# Shaping a minibinder for a DUF3617 family protein

A proline, its ring lying near an isoleucine on the neighbouring strand, marked the site we examine here. The target was a DUF3617 family protein from Sphingomonadaceae, and an 83-residue minibinder laid two helices against its strands.

Target sequence: MMTTRLARLLLCAPIGLASLAAAQPAAAPAVPALAALEGGEWTLRIAGEEGTRRMCLGDRMALLQVQHAGIACSRHIVANDPKTVTVHYSCPGAGNGLTTVRVETPRLVQIDTQGIRNGAPFADTFEGRHTGSCTAAH

Starting binder: QSFDNANGRKMTPKQGIELIRKILKANGVKKEPEFNLSEVDLEEELNEEEYEEMFEKFQEALQLLLEHKQEEQRRRRGGRRRQ

This is the structural model for those sequences.
Amino acid sequence: MMTTRLARLLLCAPIGLASLAAAQPAAAPAVPALAALEGGEWTLRIAGEEGTRRMCLGDRMALLQVQHAGIACSRHIVANDPKTVTVHYSCPGAGNGLTTVRVETPRLVQIDTQGIRNGAPFADTFEGRHTGSCTAAH
Amino acid sequence: QSFDNANGRKMTPKQGIELIRKILKANGVKKEPEFNLSEVDLEEELNEEEYEEMFEKFQEALQLLLEHKQEEQRRRRGGRRRQ
């Protein structure tokens, strides 16, 4: 009688607990400069060029790779100050970049970024401004 | 991979050198790649071999900038990069 109940408990509990314990990822480093930014629609203007690029800023880390938008990239924090962050990022098969974001206000940033996109060099300065909500823009 | 730039413009040696120097100067980096272009027309678009050499110089410039940013952070914070 008791051996049957113990056998069922052994089958259920150890597998579930082992799986949870083995899967804990390391916490990502905090980036206070980017955390201060307002979420929503942002408009980017490239210095010395006509036109703008709009983006929906949910994950503030997206500002680090505006030339590799929507691509899974690894990141290495080079400098992490209260109002400025510098990151070196690498995107397998699509290139890499070195980006500095300077936060002027929660609604205004300067982005200096240079690197390689699809085998071609880039070097750009963006002014980013919070311009609305994402639900209104879509 | 195309040797045209991302916006369809072709690059000259002058444009490539100016881009590299602009990046390094804007960031206070005093080192730069060695440019061996004494036999090259600075105003003529790069051929394939010359583009590959300029691309290597651009990658060297990016490495110099990265090293400069790492050194700058070390001096300002007294800490090392731990990523």

Every structure and outcome here was predicted by computer, and none was tested experimentally. Each step made one or more swaps in the reference, the best binder so far, and only an improvement replaced it. Swapped residues always belonged to the binder, and the partners they touched to the target.

## 1. p.Phe58Thr

We begin on the second helix, where Phe58 rested against target Gly115, Ile116 and Pro121. The binder bearing p.Phe58Thr was predicted to stick worse than the reference. Threonine kept Ile116 and Pro121 but lost Gly115, and the binder shifted. It was probably too small and polar to cover this patch.

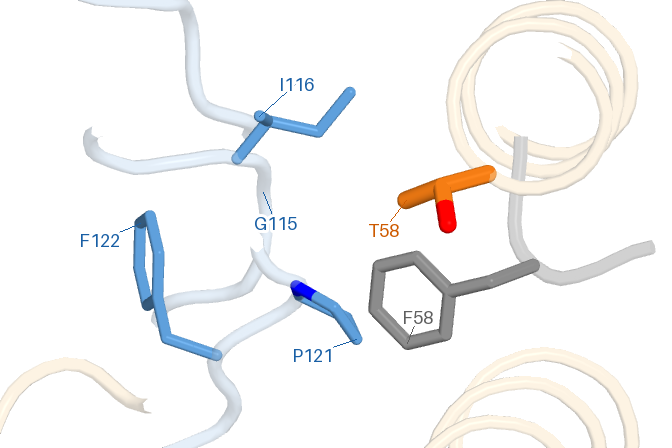
The p.Phe58Thr swap, with the old side chain gray, the new one orange, and target Gly115, Ile116, Pro121 and Phe122 blue. Dashes in these pictures mark polar contacts in a single prediction; the text follows the consensus of the predictions, so the two can differ.

## 2. p.Phe58Arg

The same ring over Gly115, Ile116 and Pro121 next became arginine. In predicted binding, p.Phe58Arg versus the reference gave a large advantage to the reference. The variant could not be placed reliably, perhaps because burying a charge on that nonpolar surface was costly.

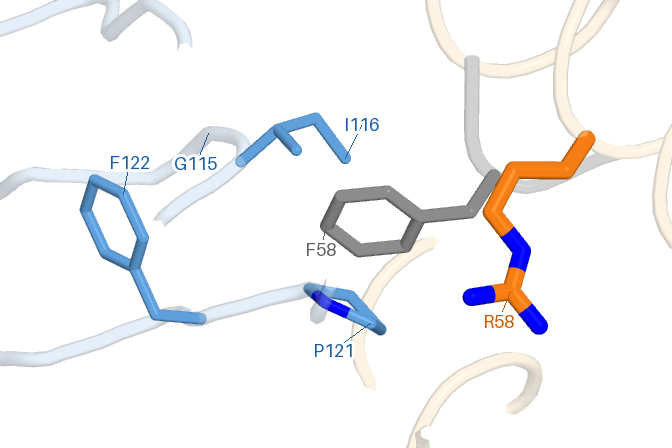
The p.Phe58Arg variant laid onto the earlier pose, by target Gly115, Ile116, Pro121 and Phe122.

## 3. p.Leu65Phe

Two turns along, Leu65 touched target Leu98 and Gln114. With p.Leu65Phe in place, modelled binding was far weaker than for the reference. No dependable arrangement emerged, and the rigid ring may have needed more room than this spot offered.

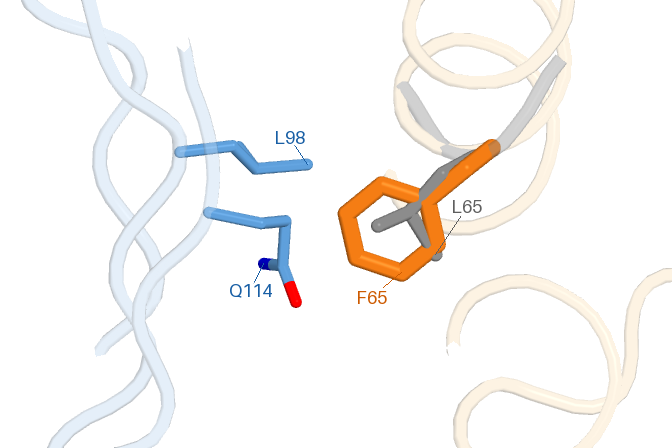
The p.Leu65Phe variant laid onto the earlier pose, by target Leu98 and Gln114.

## 4. p.Arg76Leu

Near the helix's end, Arg76 formed a salt bridge with target Asp81. The p.Arg76Leu swap retained the reference's predicted affinity. Leucine found no lasting partner, so the bridge apparently contributed little, as is common for charge pairs exposed to water.

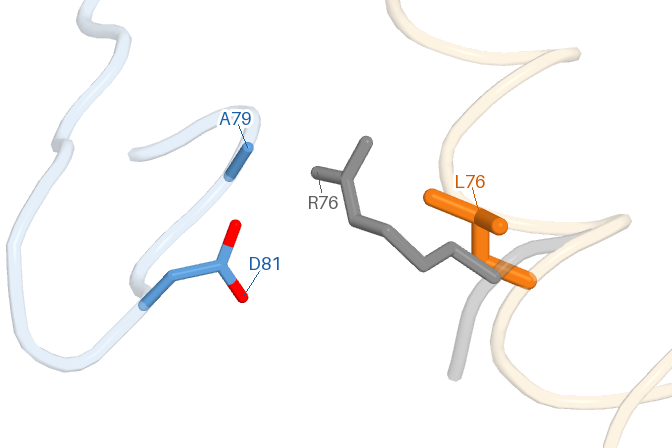
The p.Arg76Leu swap beside target Ala79 and Asp81.

## 5. p.Ala26Arg

Now consider the first helix, where Ala26 had no consistent contact. The binder bearing p.Ala26Arg was predicted to hold on better than the reference, and replaced it. Arginine hydrogen-bonded to target Gln114 and Thr125, its length likely bringing these polar groups within reach. The pose also moved, and binder Gln1 and Phe3 gained hydrogen bonds through their backbones.

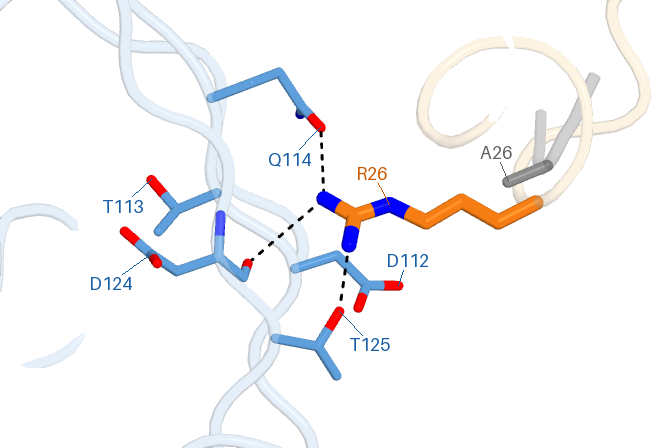
The p.Ala26Arg swap among target Asp112, Thr113, Gln114, Asp124 and Thr125.

## 6. p.Phe55Met

On the second helix, Phe55 lay against target Ile116, Gly119 and Pro121. Setting p.Phe55Met against the reference gave the advantage in computed binding to the variant, which was carried forward. Methionine kept only Ile116 and Pro121. A flexible chain may have fitted more comfortably, though the contacts alone did not explain the gain.

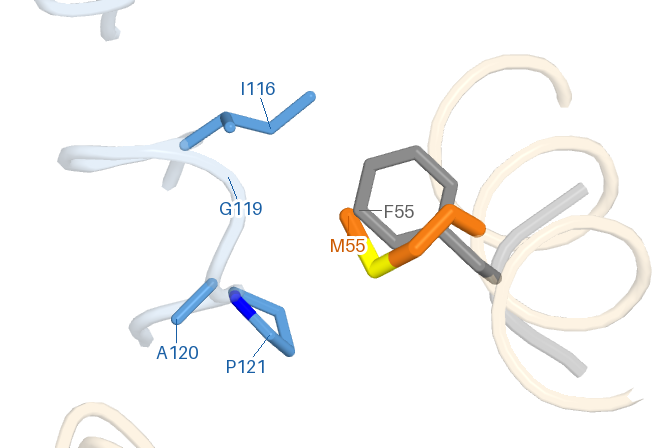
The p.Phe55Met swap against target Ile116, Gly119, Ala120 and Pro121.

## 7. p.Ser2Thr, p.Asp4Glu and p.Leu62Val

In the binder's opening loop, Ser2 grazed target Pro121 and Phe122, while Asp4 paired with Arg117 and touched Ala120. On the second helix, Leu62 covered Gln114, Gly115 and Ile116. With all three swaps in place, predicted binding was about the same as for the reference. The salt bridge disappeared and valine lost Gln114, but the binder shifted into new nonpolar contacts that may have compensated.

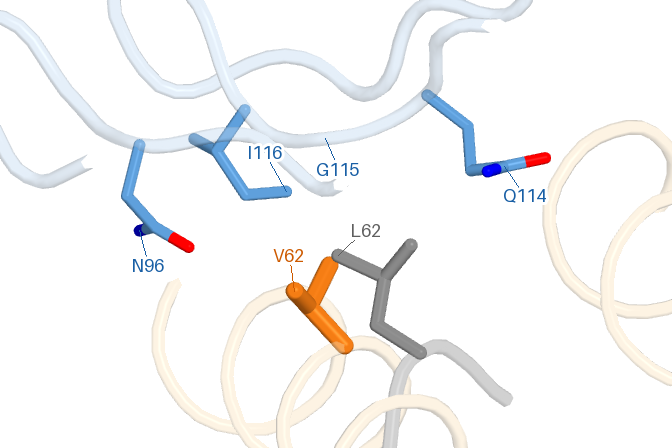
The p.Leu62Val swap near target Asn96, Gln114, Gly115 and Ile116.

## 8. p.Phe58Met, p.Leu65Tyr and p.Gln73Ile

Phe58 covered the target's Pro121 patch, Leu65 met Leu98 and Gln114, and Gln73 touched Ala79. This trio left expected affinity greatly diminished versus the reference. Methionine lost Gly115, tyrosine added a hydrogen bond to Thr100, and isoleucine kept Ala79. Given step 3, the ring at 65 was a plausible culprit, but this variant could not separate the effects.

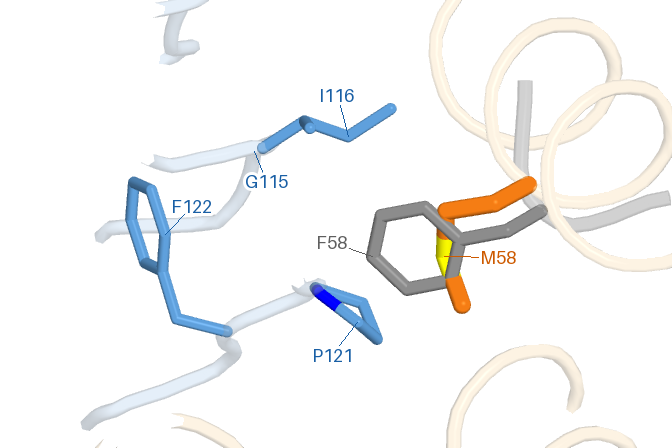
The p.Phe58Met swap over target Gly115, Ile116, Pro121 and Phe122.

## 9. p.Leu66Ile

Leu66, on the second helix, nestled among target Val78, His88 and Leu98. The binder bearing p.Leu66Ile was predicted to stick about as well as the reference. Isoleucine reached the same partners, suggesting that this patch accepted either branching pattern.

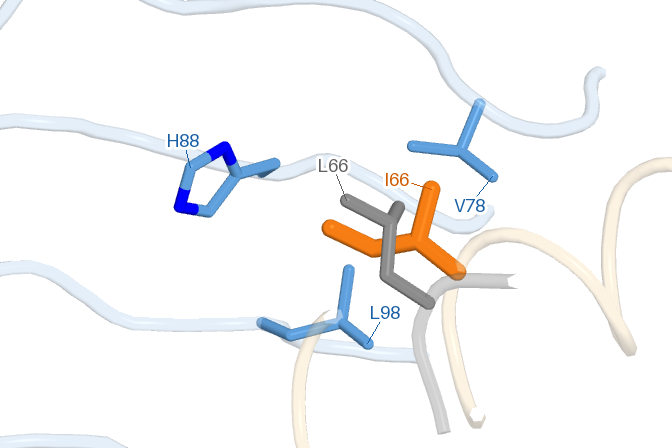
The p.Leu66Ile swap among target Val78, His88 and Leu98.

## 10. p.Leu65Thr

Leu65, still against target Leu98 and Gln114, now became smaller. In modelled binding, p.Leu65Thr versus the reference was roughly a tie. Threonine kept Leu98, while binder Asn27 picked up a hydrogen bond to Gln114. Shrinking this side chain seemed easier to accommodate than enlarging it.

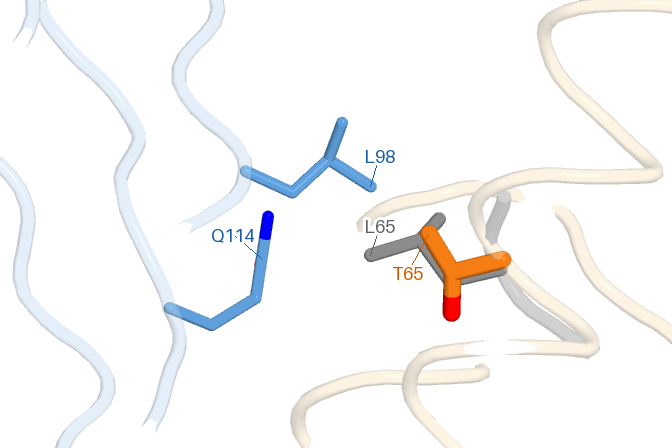
The p.Leu65Thr swap beside target Leu98 and Gln114.

## 11. p.Tyr51Phe, p.Leu65Ile and p.Leu66Ile

Along the second helix, Tyr51 hydrogen-bonded to the backbone of target Gly119, Leu65 touched Leu98 and Gln114, and Leu66 met Val78, His88 and Leu98. With these swaps in place, predicted binding was stronger than for the reference, and all three were kept.

Phe51 only skimmed the target, Ile65 held Leu98, and Ile66 kept leucine's partners. Elsewhere, binder Phe3 reached target Arg53, while binder Arg9 and Asn27 gained hydrogen bonds to the Gly119 backbone and Gln114, respectively. The benefit may have come from this broader adjustment, with no single swap earning the credit.

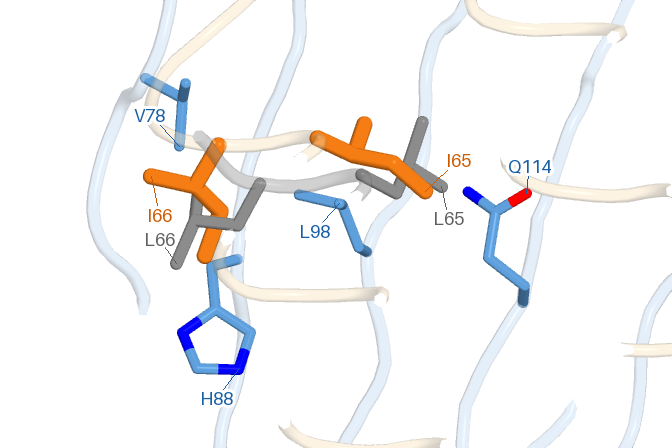
The p.Leu66Ile and p.Leu65Ile swaps by target Val78, His88, Leu98 and Gln114.

## 12. p.Phe3Leu, p.Arg9Leu and p.Phe58Ala

In the binder's loop, Phe3 now lay against target Ile46, Arg53 and Phe126, with a backbone hydrogen bond to Gln67, and Arg9 held Gly119 and Ala120. Phe58 covered its usual patch. Together, the swaps sharply diminished computed affinity relative to the reference. Neither leucine made lasting contact, and alanine merely brushed Ile116. Uncovering the central patch probably mattered, although the loop changes could have contributed.

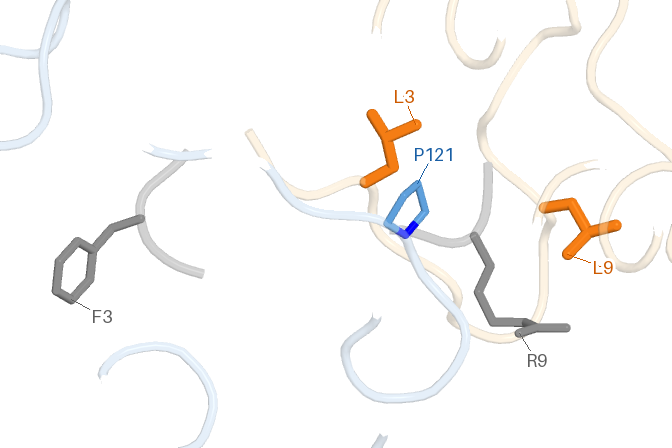
The p.Phe3Leu and p.Arg9Leu swaps with target Pro121, the old binder laid onto the new pose.

## 13. p.Gln70Glu

Gln70, on the second helix, leaned on target Val78. The binder bearing p.Gln70Glu was expected to hold about as well as the reference. Glutamate only grazed target His76 and Val78, so the original contact was probably a minor one.

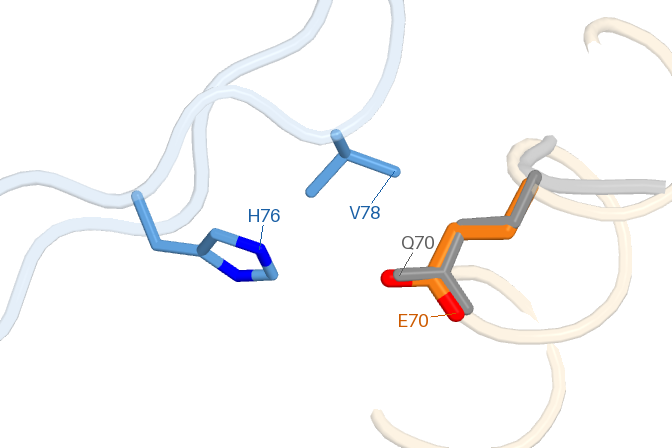
The p.Gln70Glu swap near target His76 and Val78.

## 14. p.Phe3Met, p.Gln59Asn and p.Ile65Gln

Phe3 occupied the patch around target Phe126, while on the second helix Gln59 touched Ile116 and Ile65 touched Leu98. Between this variant and the reference, predicted binding favored the reference. Methionine disengaged and asparagine scarcely reached Ile116. Gln65 kept Leu98 and hydrogen-bonded to Gln114, but binder Asn27 lost its own bond there. Several small losses may have added up.

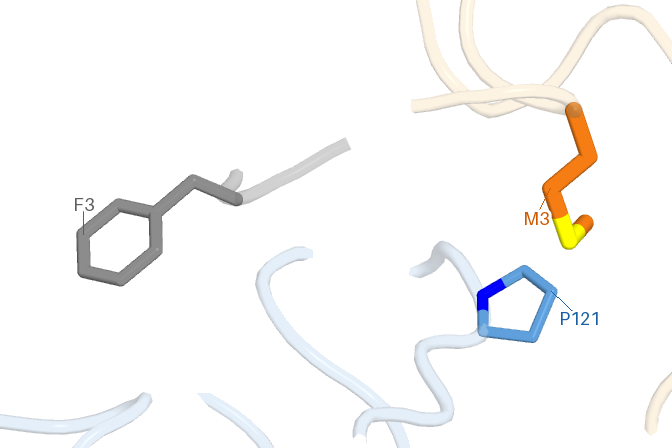
The p.Phe3Met swap with target Pro121, the old binder laid onto the new pose.

## 15. p.Gln1Arg, p.Phe3Val and p.Arg26His

Gln1 had no regular partner, and Phe3 sat by target Phe126. Arg26 hydrogen-bonded to Gln114, Thr125 and the backbones of Thr113 and Asp124. With these swaps in place, modelled binding was far weaker than for the reference. The pose moved, neither Arg1 nor Val3 engaged, and histidine bonded to Asp112 instead. Losing arginine's network was a likely cause, though it was not isolated.

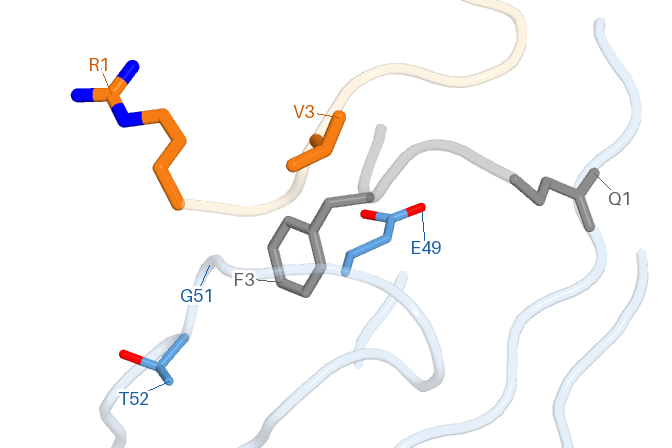
The p.Phe3Val and p.Gln1Arg swaps with target Glu49, Gly51 and Thr52, the old binder laid onto the new pose.

## 16. p.Gln1Thr, p.Asn5Asp and p.Phe58Leu

In the loop, Gln1 was unengaged and Asn5 brushed target Pro121, while on the helix Phe58 covered Gly115, Ile116 and Pro121. This combination retained the reference's predicted affinity. Neither new loop residue found a partner, and leucine held Ile116 and Pro121. Recall that threonine had touched those too, so leucine's greater nonpolar bulk may have made the difference.

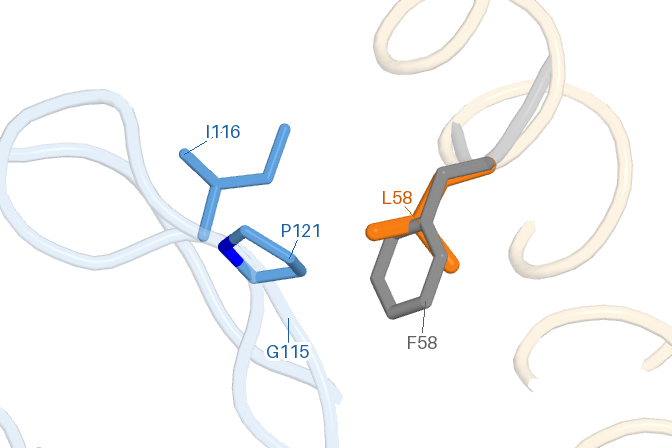
The p.Phe58Leu swap over target Gly115, Ile116 and Pro121, the old binder laid onto the new pose.

## 17. p.Phe3Leu, p.Asn5Ser and p.Gln70Lys

Phe3 met target Ile46, Arg53 and Phe126, Asn5 skimmed Pro121, and Gln70 touched Val78. The binder bearing these swaps was predicted to stick about as well as the reference. Leucine only grazed Pro121, serine was unengaged, and lysine kept Val78. Phe3's extensive contacts therefore looked dispensable, pointing suspicion toward the other swaps in steps 12, 14 and 15.

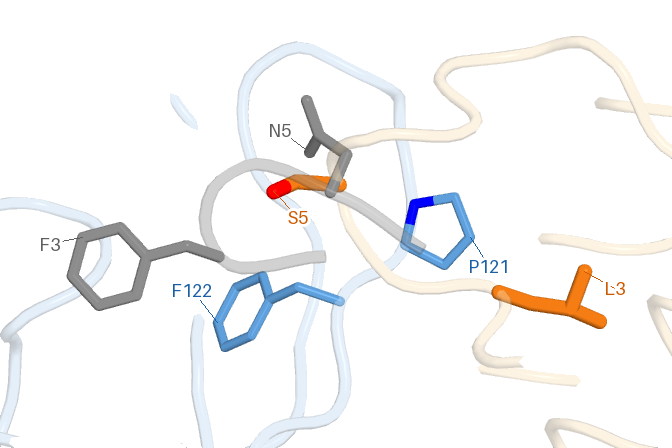
The p.Phe3Leu and p.Asn5Ser swaps with target Pro121 and Phe122, the old binder laid onto the new pose.

## 18. p.Ile65Tyr

Ile65 rested on target Leu98. In computed binding, p.Ile65Tyr versus the reference went heavily to the reference. Tyrosine touched Leu98 and Gln114 and hydrogen-bonded to Thr100, while binder Arg9 lost contacts. The extra local interactions did not explain the decline, but, as with phenylalanine, a ring here may have strained the helix's fit.

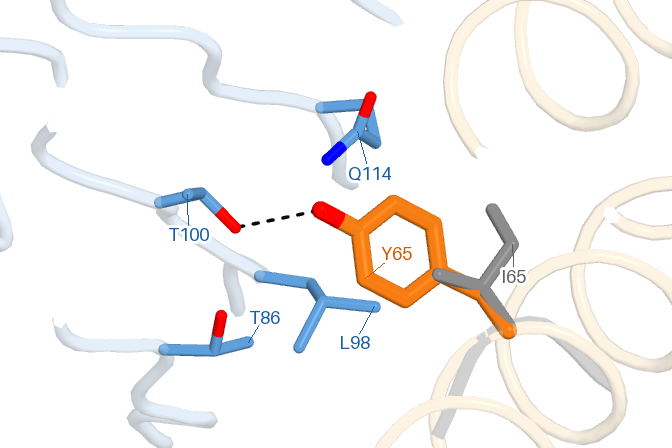
The p.Ile65Tyr swap among target Thr86, Leu98, Thr100 and Gln114.

## 19. p.Asp4Leu

In this reference, loop residue Asp4 made only glancing contact with target Gln67 and Arg117. The p.Asp4Leu swap left expected affinity at about the reference's level. Leucine settled on Ala120 as binder Arg9 let go of it, possibly an even trade.

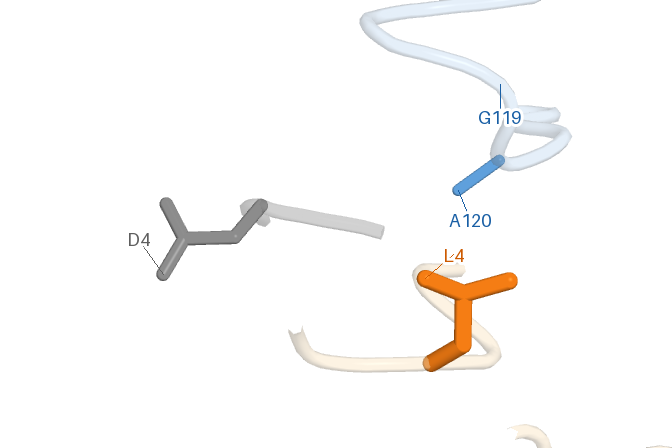
The p.Asp4Leu swap by target Gly119 and Ala120, the old binder laid onto the new pose.

## What the target wanted

The best design came from step 11 and carried p.Ala26Arg, p.Tyr51Phe, p.Phe55Met, p.Leu65Ile and p.Leu66Ile. It was predicted to bind far better than the start, with a confidently modelled interface.

Final binder: QSFDNANGRKMTPKQGIELIRKILKRNGVKKEPEFNLSEVDLEEELNEEEFEEMMEKFQEALQLIIEHKQEEQRRRRGGRRRQ

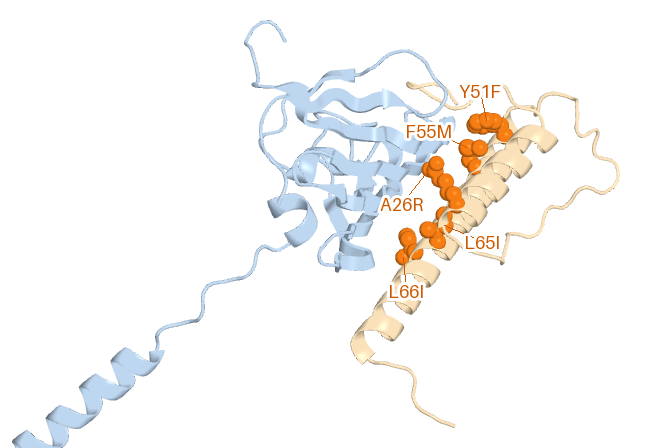
The final complex, with the target pale blue, the binder pale orange, and side chains that differ from the start as orange spheres.

The predictions favored a nonpolar helix face with hydrogen bonds alongside it. Over target Ile116 and Pro121, they preferred methionine to phenylalanine at binder position 55, and a substantial hydrophobic residue at 58: phenylalanine, with leucine tolerated in one combination. Around target Leu98, compact side chains suited binder position 65, and leucine or isoleucine suited 66. On the first helix, they favored arginine at 26, reaching target Gln114, Thr125 and the nearby backbone.

The binder's first few residues and positions 70 and 76 appeared more forgiving. What the predictions warned against was a small or charged residue at 58, probably the loss of Arg26, and an aromatic ring at 65, even one that brought an extra hydrogen bond.